Designing a nanobody against an Ig-like domain of rat MAdCAM-1

A binder to a β-sheet surface must cover exposed nonpolar side chains while satisfying the polar groups between them. This site, on an Ig-like domain of rat mucosal addressin cell adhesion molecule 1 (MAdCAM-1), posed that problem with a mixture of aromatic, aliphatic and polar residues on strands and neighboring loops.

Target sequence: PSTPLSSEGPCYPEIHQNPEADWELLCEASCGSGVTVHWTLAPGDLAAYHKREAGAQAWLSVLPLGPIPEGWFQCRMDPGGQVTSLYVTG

Starting nanobody sequence: QVQLVESGGGLVQAGGSLRLSCAVSGRTSSIYAMGWFRQAPGKEREFVATILWSGGSTLYADSVKGRFTISRDTAKNMVFLQMNSLKIEDTALYYCAVDRLPSDGLISVSFGYDYWGQGTQVTVSS

Predicted structure:
Amino acid sequence: PSTPLSSEGPCYPEIHQNPEADWELLCEASCGSGVTVHWTLAPGDLAAYHKREAGAQAWLSVLPLGPIPEGWFQCRMDPGGQVTSLYVTG
Amino acid sequence: QVQLVESGGGLVQAGGSLRLSCAVSGRTSSIYAMGWFRQAPGKEREFVATILWSGGSTLYADSVKGRFTISRDTAKNMVFLQMNSLKIEDTALYYCAVDRLPSDGLISVSFGYDYWGQGTQVTVSS
Repeated sequence: PSTPLSSEGPCYPEIHQNPEADWELLCEASCGSGVTVHWTLAPGDLAAYHKREAGAQAWLSVLPLGPIPEGWFQCRMDPGGQVTSLYVTG
Repeated sequence: QVQLVESGGGLVQAGGSLRLSCAVSGRTSSIYAMGWFRQAPGKEREFVATILWSGGSTLYADSVKGRFTISRDTAKNMVFLQMNSLKIEDTALYYCAVDRLPSDGLISVSFGYDYWGQGTQVTVSS
């Protein structure tokens, strides 16, 4: 049988930071079928961020433009409700 | 290969307390974060708490904030969940999970909980 990325747990989304675009985070699910991802937590007020969601990918950036603030970010995959968290350092 | 073993579950009356433990063994040199999740019958697994292995920063689900405390012992590769003021809705199978460091030297950061324990049952009665 195929070797999965995780041997026991459910599919989880992944959070990526592009080093040449340190103002933007990507949440992406590369597993699961028919899933969507959504940003659910960011330092301060999530409403102060620009979000772009398209199926299994979701992007998050700061408005007005500036560095991603230090703290916890969280992304949720639906259906399933799995979340992944990233602590960004300043 | 990493193995996780949870312990400390049991039956407790509402308002009571329990402390869960999770021991991590095997290849443990790359732990980034550890977390607790729970799954009640007929429901999907939900996030409870996570702790950053370096520095100890914590994050909690809103439903447990103020009642649960996650902590870790990096020397023993253990993580704990202190559960106070327990409610009937906290009844669930509680899982420990580990998120390992992303690949060295790469520019992107990618997190997913790679390994899970088999769970420890917490049952809160009225």

Residues are numbered sequentially along each chain, without an antibody numbering scheme. All structures and shifts in binding were predicted by computation, and none was checked by experiment. Each mutant was built from, and compared with, the best nanobody so far, called the template. At the start, the nanobody's CDR2 lay against target W72 and Y87, its CDR3 ran beside target I15, and its framework covered target P10 and Y12.

1. Y32W in CDR1 and S108D in CDR3 were together predicted to be harmful. Y32 had hydrogen bonded to the backbone of target Y87, while S108 grazed target H16, Q17 and P19. The mutant could not be placed reliably. Removing the tyrosine hydroxyl or adding a charge might have been responsible.

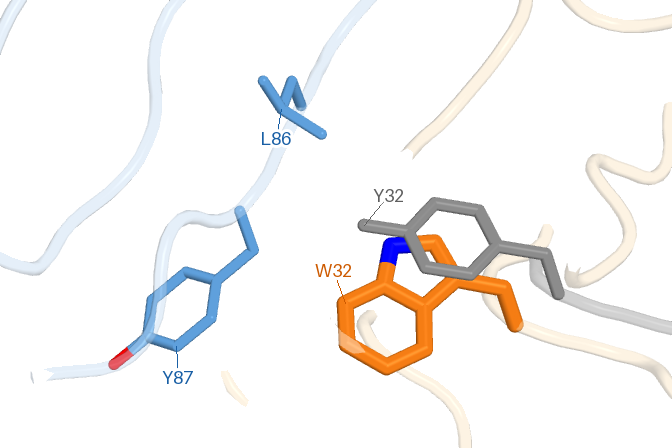
The Y32W change beside target L86 and Y87, with the old side chain gray, the new one orange and target residues blue. Only one of the repeated predictions is pictured each time, with dashes for its possible hydrogen bonds; some don't hold up in repeat predictions, and the text doesn't count them.

2. The pair L59F and F111M was predicted to destabilize the complex. In CDR2, L59 had rested against target L41 and W72, and in CDR3, F111 had covered target L86. No dependable binding mode emerged. Both replacements were nonpolar, which suggested that hydrophobicity alone was insufficient at one or both positions.

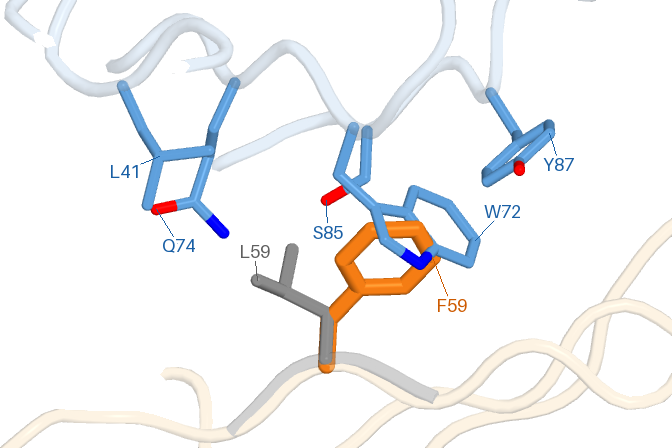
L59F, laid onto the earlier pose, near target L41, W72 and Q74.

3. L59M with S110N was inferior by the score. Methionine replaced the branched leucine beside target L41 and W72 with a more flexible chain. Asparagine enlarged a CDR3 residue whose backbone had paired with that of target I15. The mutant's position was too uncertain to implicate either change.

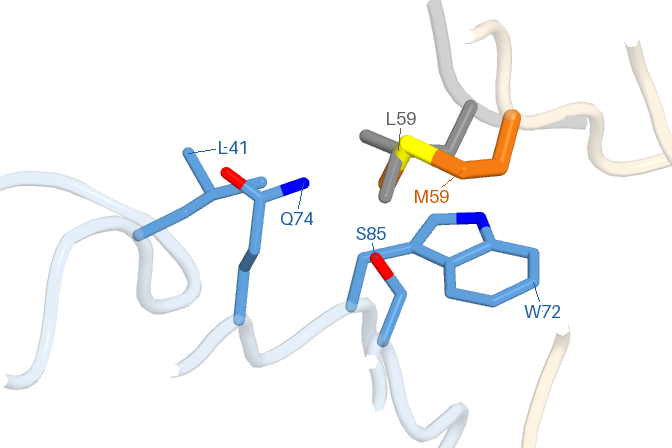
L59M beside target L41, W72 and Q74.

4. R100E and S108V, both in CDR3, were predicted to be helpful, and this mutant became the template. Position 100 made no persistent target contact with either charge. Where S108 had only brushed the target, valine settled against target N18, and nearby S110 gained a hydrogen bond to target H16. A better seated loop was a plausible explanation, although the charge reversal could also have contributed.

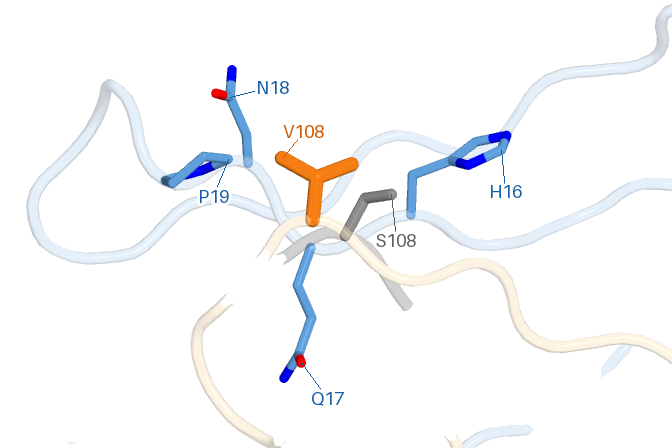
S108V beside target H16, Q17, N18 and P19.

5. L52V in CDR2 was predicted to stabilize the complex and was carried forward. Valine touched target W72 and Y87 just as leucine had, so the contacts did not explain the gain. The shorter, less flexible side chain may have fitted the two rings more easily.

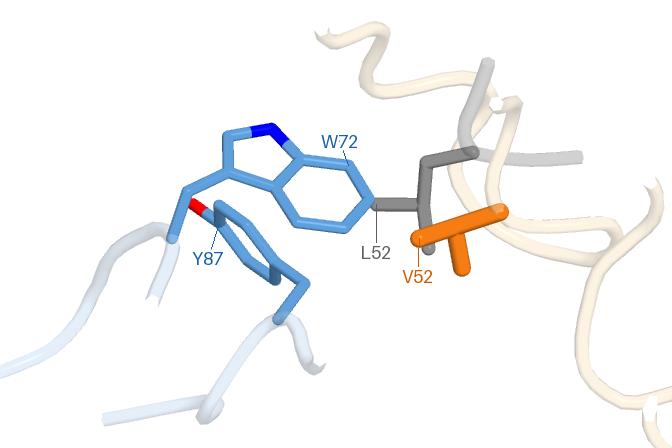
L52V beside target W72 and Y87.

6. Combining L59W with F111H gave a mutant that was far inferior by the score. In the template, F111 paired its backbone with target I15 and lay against target Q17 and L86. The mutant had no trustworthy orientation. Tryptophan may have crowded target L41 and W72, and histidine may have been too polar a partner for target L86.

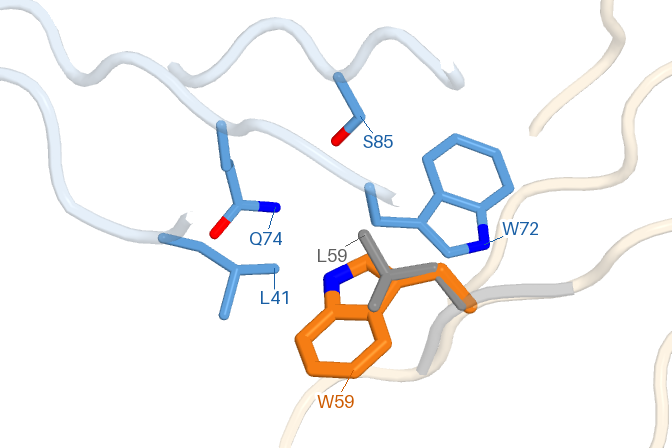
L59W, laid onto the earlier pose, near target L41, W72 and Q74.

7. V109T and G112R in CDR3 were predicted to be very harmful. Arginine formed a salt bridge with target E14, where glycine had made only glancing contacts, but position 109 lost its backbone hydrogen bond to target Q17. The nanobody shifted and S110 paired with target I15. Y32 lost its contacts with target L86 and Y87, and framework R45 left target P10. The new ion pair apparently could not repay these losses.

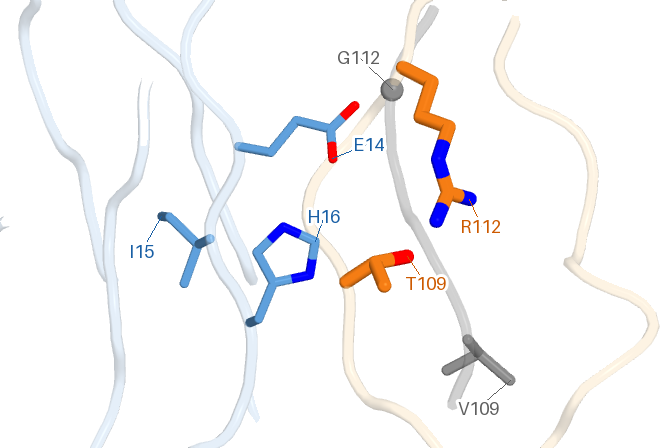
V109T and G112R near target E14, I15 and H16, with the old binder laid onto the new pose.

8. F111L with Y115R in CDR3 was predicted to destabilize the complex greatly. The first change removed the ring lying against target Q17 and L86, and the second put a charge where tyrosine had skimmed target S6 and S7. With no reliable placement of the mutant, their effects could not be separated.

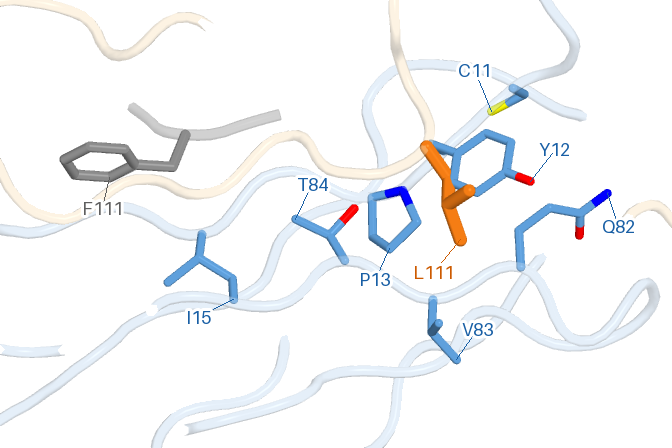
F111L, laid onto the earlier pose, near target Y12, P13, I15 and T84.

9. T50I in CDR2 was inferior by the score. Isoleucine kept threonine's contact with target W72 and also reached target S85, but the nanobody moved. S110 exchanged its hydrogen bond to target H16 for backbone pairing with target I15, and F111 met target E14. V108 left target N18, and V109 lost its bond to target Q17. The local gain seemed to come at the expense of CDR3 alignment.

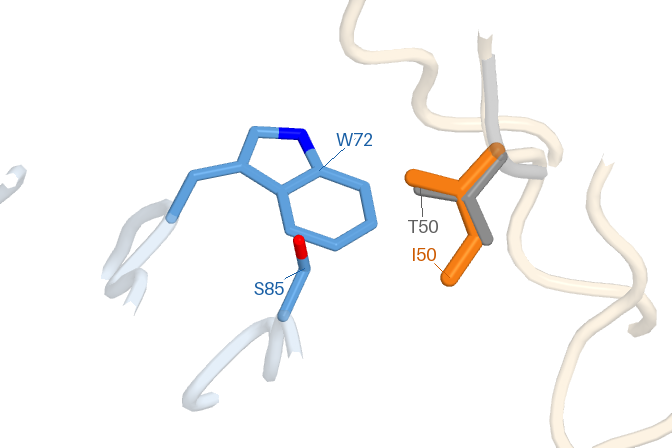
T50I beside target W72 and S85.

10. L59I alone was predicted to be strongly harmful. The leucine contacts with target L41 and W72 gave way to an ill-defined binding mode. Because the two side chains are isomers, the result pointed to shape rather than size. A need for leucine's particular shape was also consistent with the phenylalanine, methionine and tryptophan mutants.

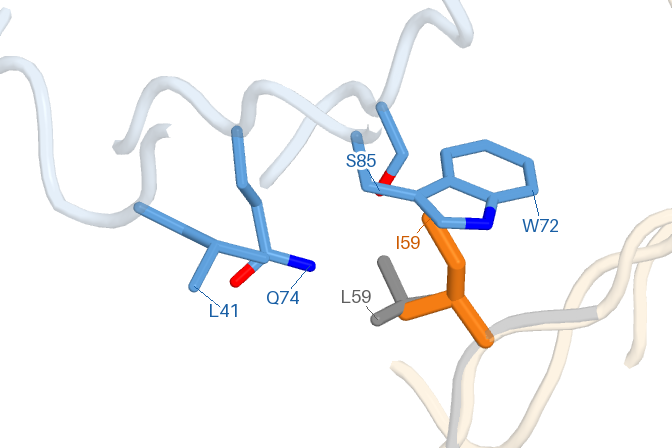
L59I, laid onto the earlier pose, near target L41, W72 and Q74.

11. Together, T58W in CDR2 and F111Y were predicted to destabilize the complex. Position 58 retained its hydrogen bond to target W72, which used the nanobody's backbone. Y111, however, lost the contacts with target I15, Q17 and L86 and only grazed target P13 and E14, while I107 gained contact with target P19. The added hydroxyl may have displaced the ring, but it was not tested separately.

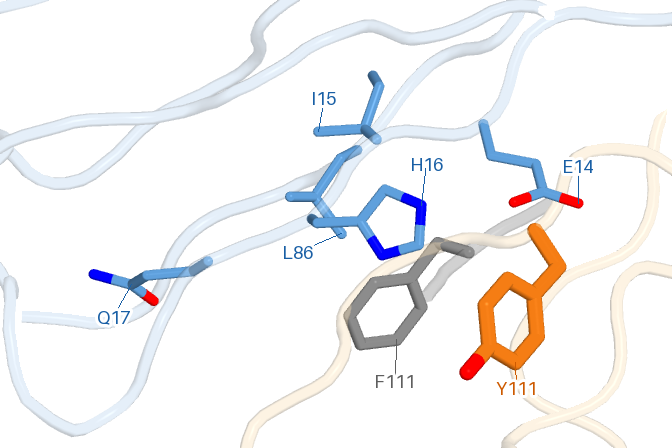
F111Y near target E14, I15, Q17 and L86.

12. Y115R by itself was far inferior by the score. Tyrosine had scarcely reached target S6 and S7, and arginine found no lasting partner. The nanobody shifted, gaining a backbone hydrogen bond from R45 to target Y12 but separating Y32, E44 and V108 from target L86, G80 and N18, respectively. Its own slight contacts did not explain this, so Y115 may have supported the loop's conformation.

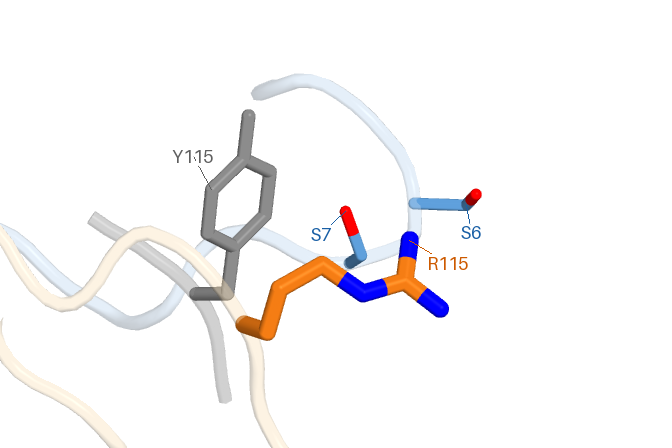
Y115R near target S6 and S7.

13. T50I combined with S110V in CDR3 was predicted to stabilize the complex greatly, and both changes entered the template. I50 again touched target W72 and S85. V110 traded serine's hydrogen bond to target H16 for packing against target E14 and H16, and framework W116 gained contact with target P10. Since T50I alone had been predicted to be harmful, the gain presumably required V110, either independently or together with I50. Valine favors extended backbones and may have held CDR3 in register with the target strand.

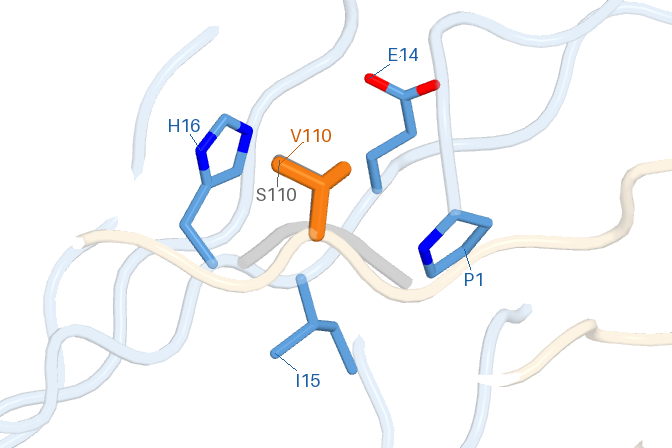
S110V beside target E14, I15 and H16.

14. The reversion I50T, paired with F111I, was predicted to be very harmful. Threonine kept target W72 but lost target S85. I111 preserved the contacts with target I15 and L86 but no longer reached target Q17. Elsewhere, L59 left target Q74 and Y113 left target T84. Either smaller side chain could have loosened the interface.

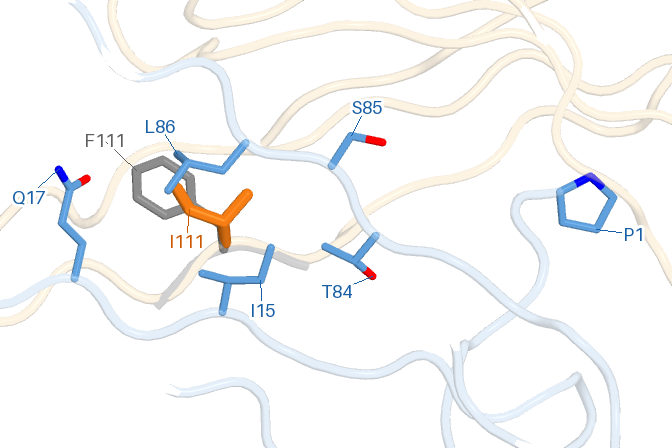
F111I near target I15, Q17 and L86.

15. S57T in CDR2 with F111I was likewise far inferior by the score. Threonine touched target W72 and Y87 as serine had, although V52 lost target Y87. I111 again kept target I15 and L86 while missing target Q17. Suspicion fell on the change shared with the previous mutant, but neither mutant isolated it.

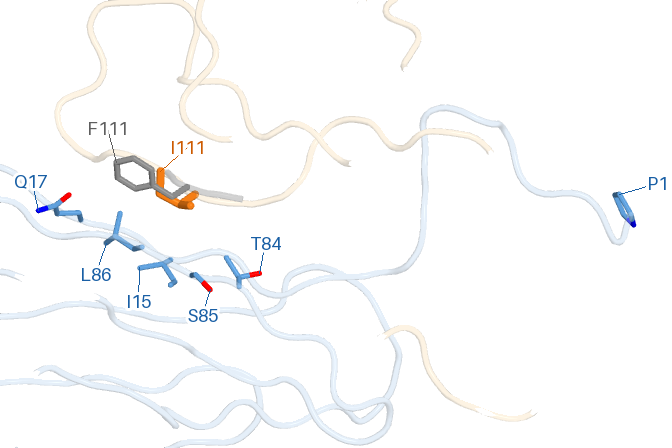
F111I, from the mutant also carrying S57T, near target I15, Q17 and L86.

16. F111L alone was predicted to destabilize the complex severely. Leucine lost the backbone bond to target I15 and the packing against target Q17 and L86, merely brushing target P13 and T84. L59 also lost target Q74. This single change suggested that phenylalanine's flat, nonpolar ring helped to seat the loop, in keeping with every other replacement tried there.

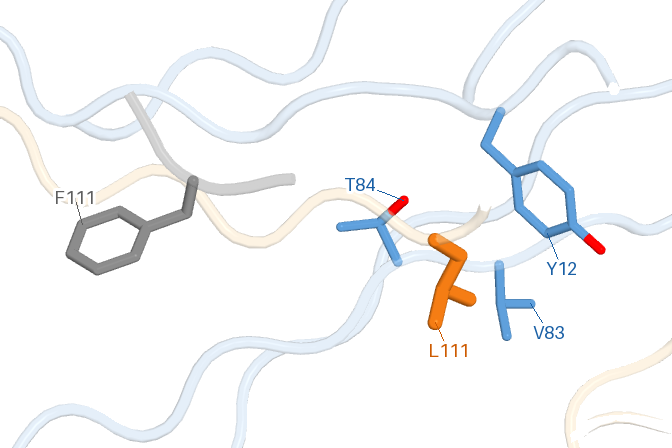
F111L near target Y12, V83 and T84, with the old binder laid onto the new pose.

17. F111N and D114F in CDR3 were predicted to be highly harmful. The small, polar N111 gave up target I15, Q17 and L86 for faint contacts with target Y12, P13, E14 and T84. Position 114 had no stable partner before or after. As the nanobody shifted, Y32, E44 and I50 parted from target L86, G80 and S85, respectively. A ring at 114 apparently could not replace the one at 111.

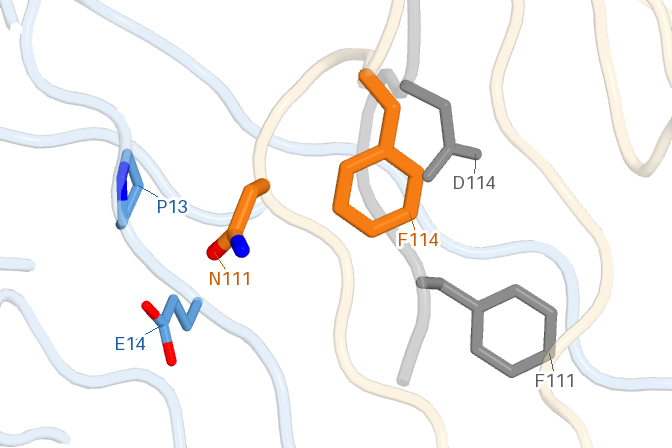
F111N and D114F near target P13 and E14, with the old binder laid onto the new pose.

The best design was mutant 13, which carried T50I, L52V, R100E, S108V and S110V. It was far superior to the starting nanobody by the score, and its interface was modelled with confidence.

Final nanobody sequence: QVQLVESGGGLVQAGGSLRLSCAVSGRTSSIYAMGWFRQAPGKEREFVAIIVWSGGSTLYADSVKGRFTISRDTAKNMVFLQMNSLKIEDTALYYCAVDELPSDGLIVVVFGYDYWGQGTQVTVSS

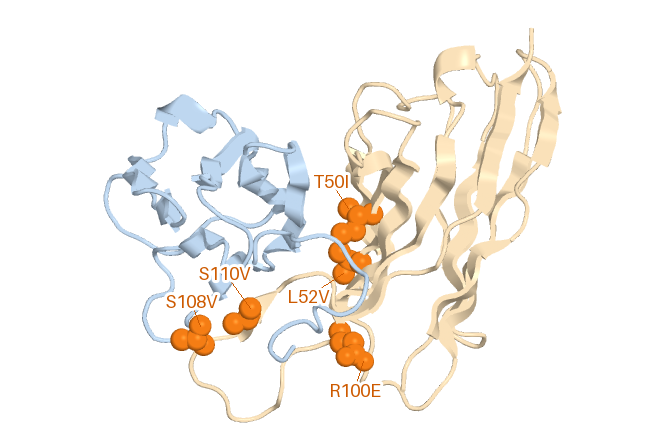
The final complex, with the target pale blue, the nanobody pale orange and side chains that differ from the start as orange spheres.

The predictions favored a CDR3 aligned with the target strand from E14 to N18, with nanobody V109 and F111 making backbone hydrogen bonds to target Q17 and I15. Valines at 108 and 110 suited this stretch despite its polar side chains, and phenylalanine at 111 covered target Q17 and L86. Around target W72, the predictions favored aliphatic CDR2 residues of particular shapes: valine at 52, leucine at 59, and isoleucine at 50 when accompanied by V110. Nanobody Y32 against target L86 and Y87, and F37, R45, Y113 and W116 around target P10 and Y12, completed the interface. The predictions argued against replacing nanobody L59 or F111, placing arginine at 115, or gaining a local contact at the cost of CDR3's backbone pairing.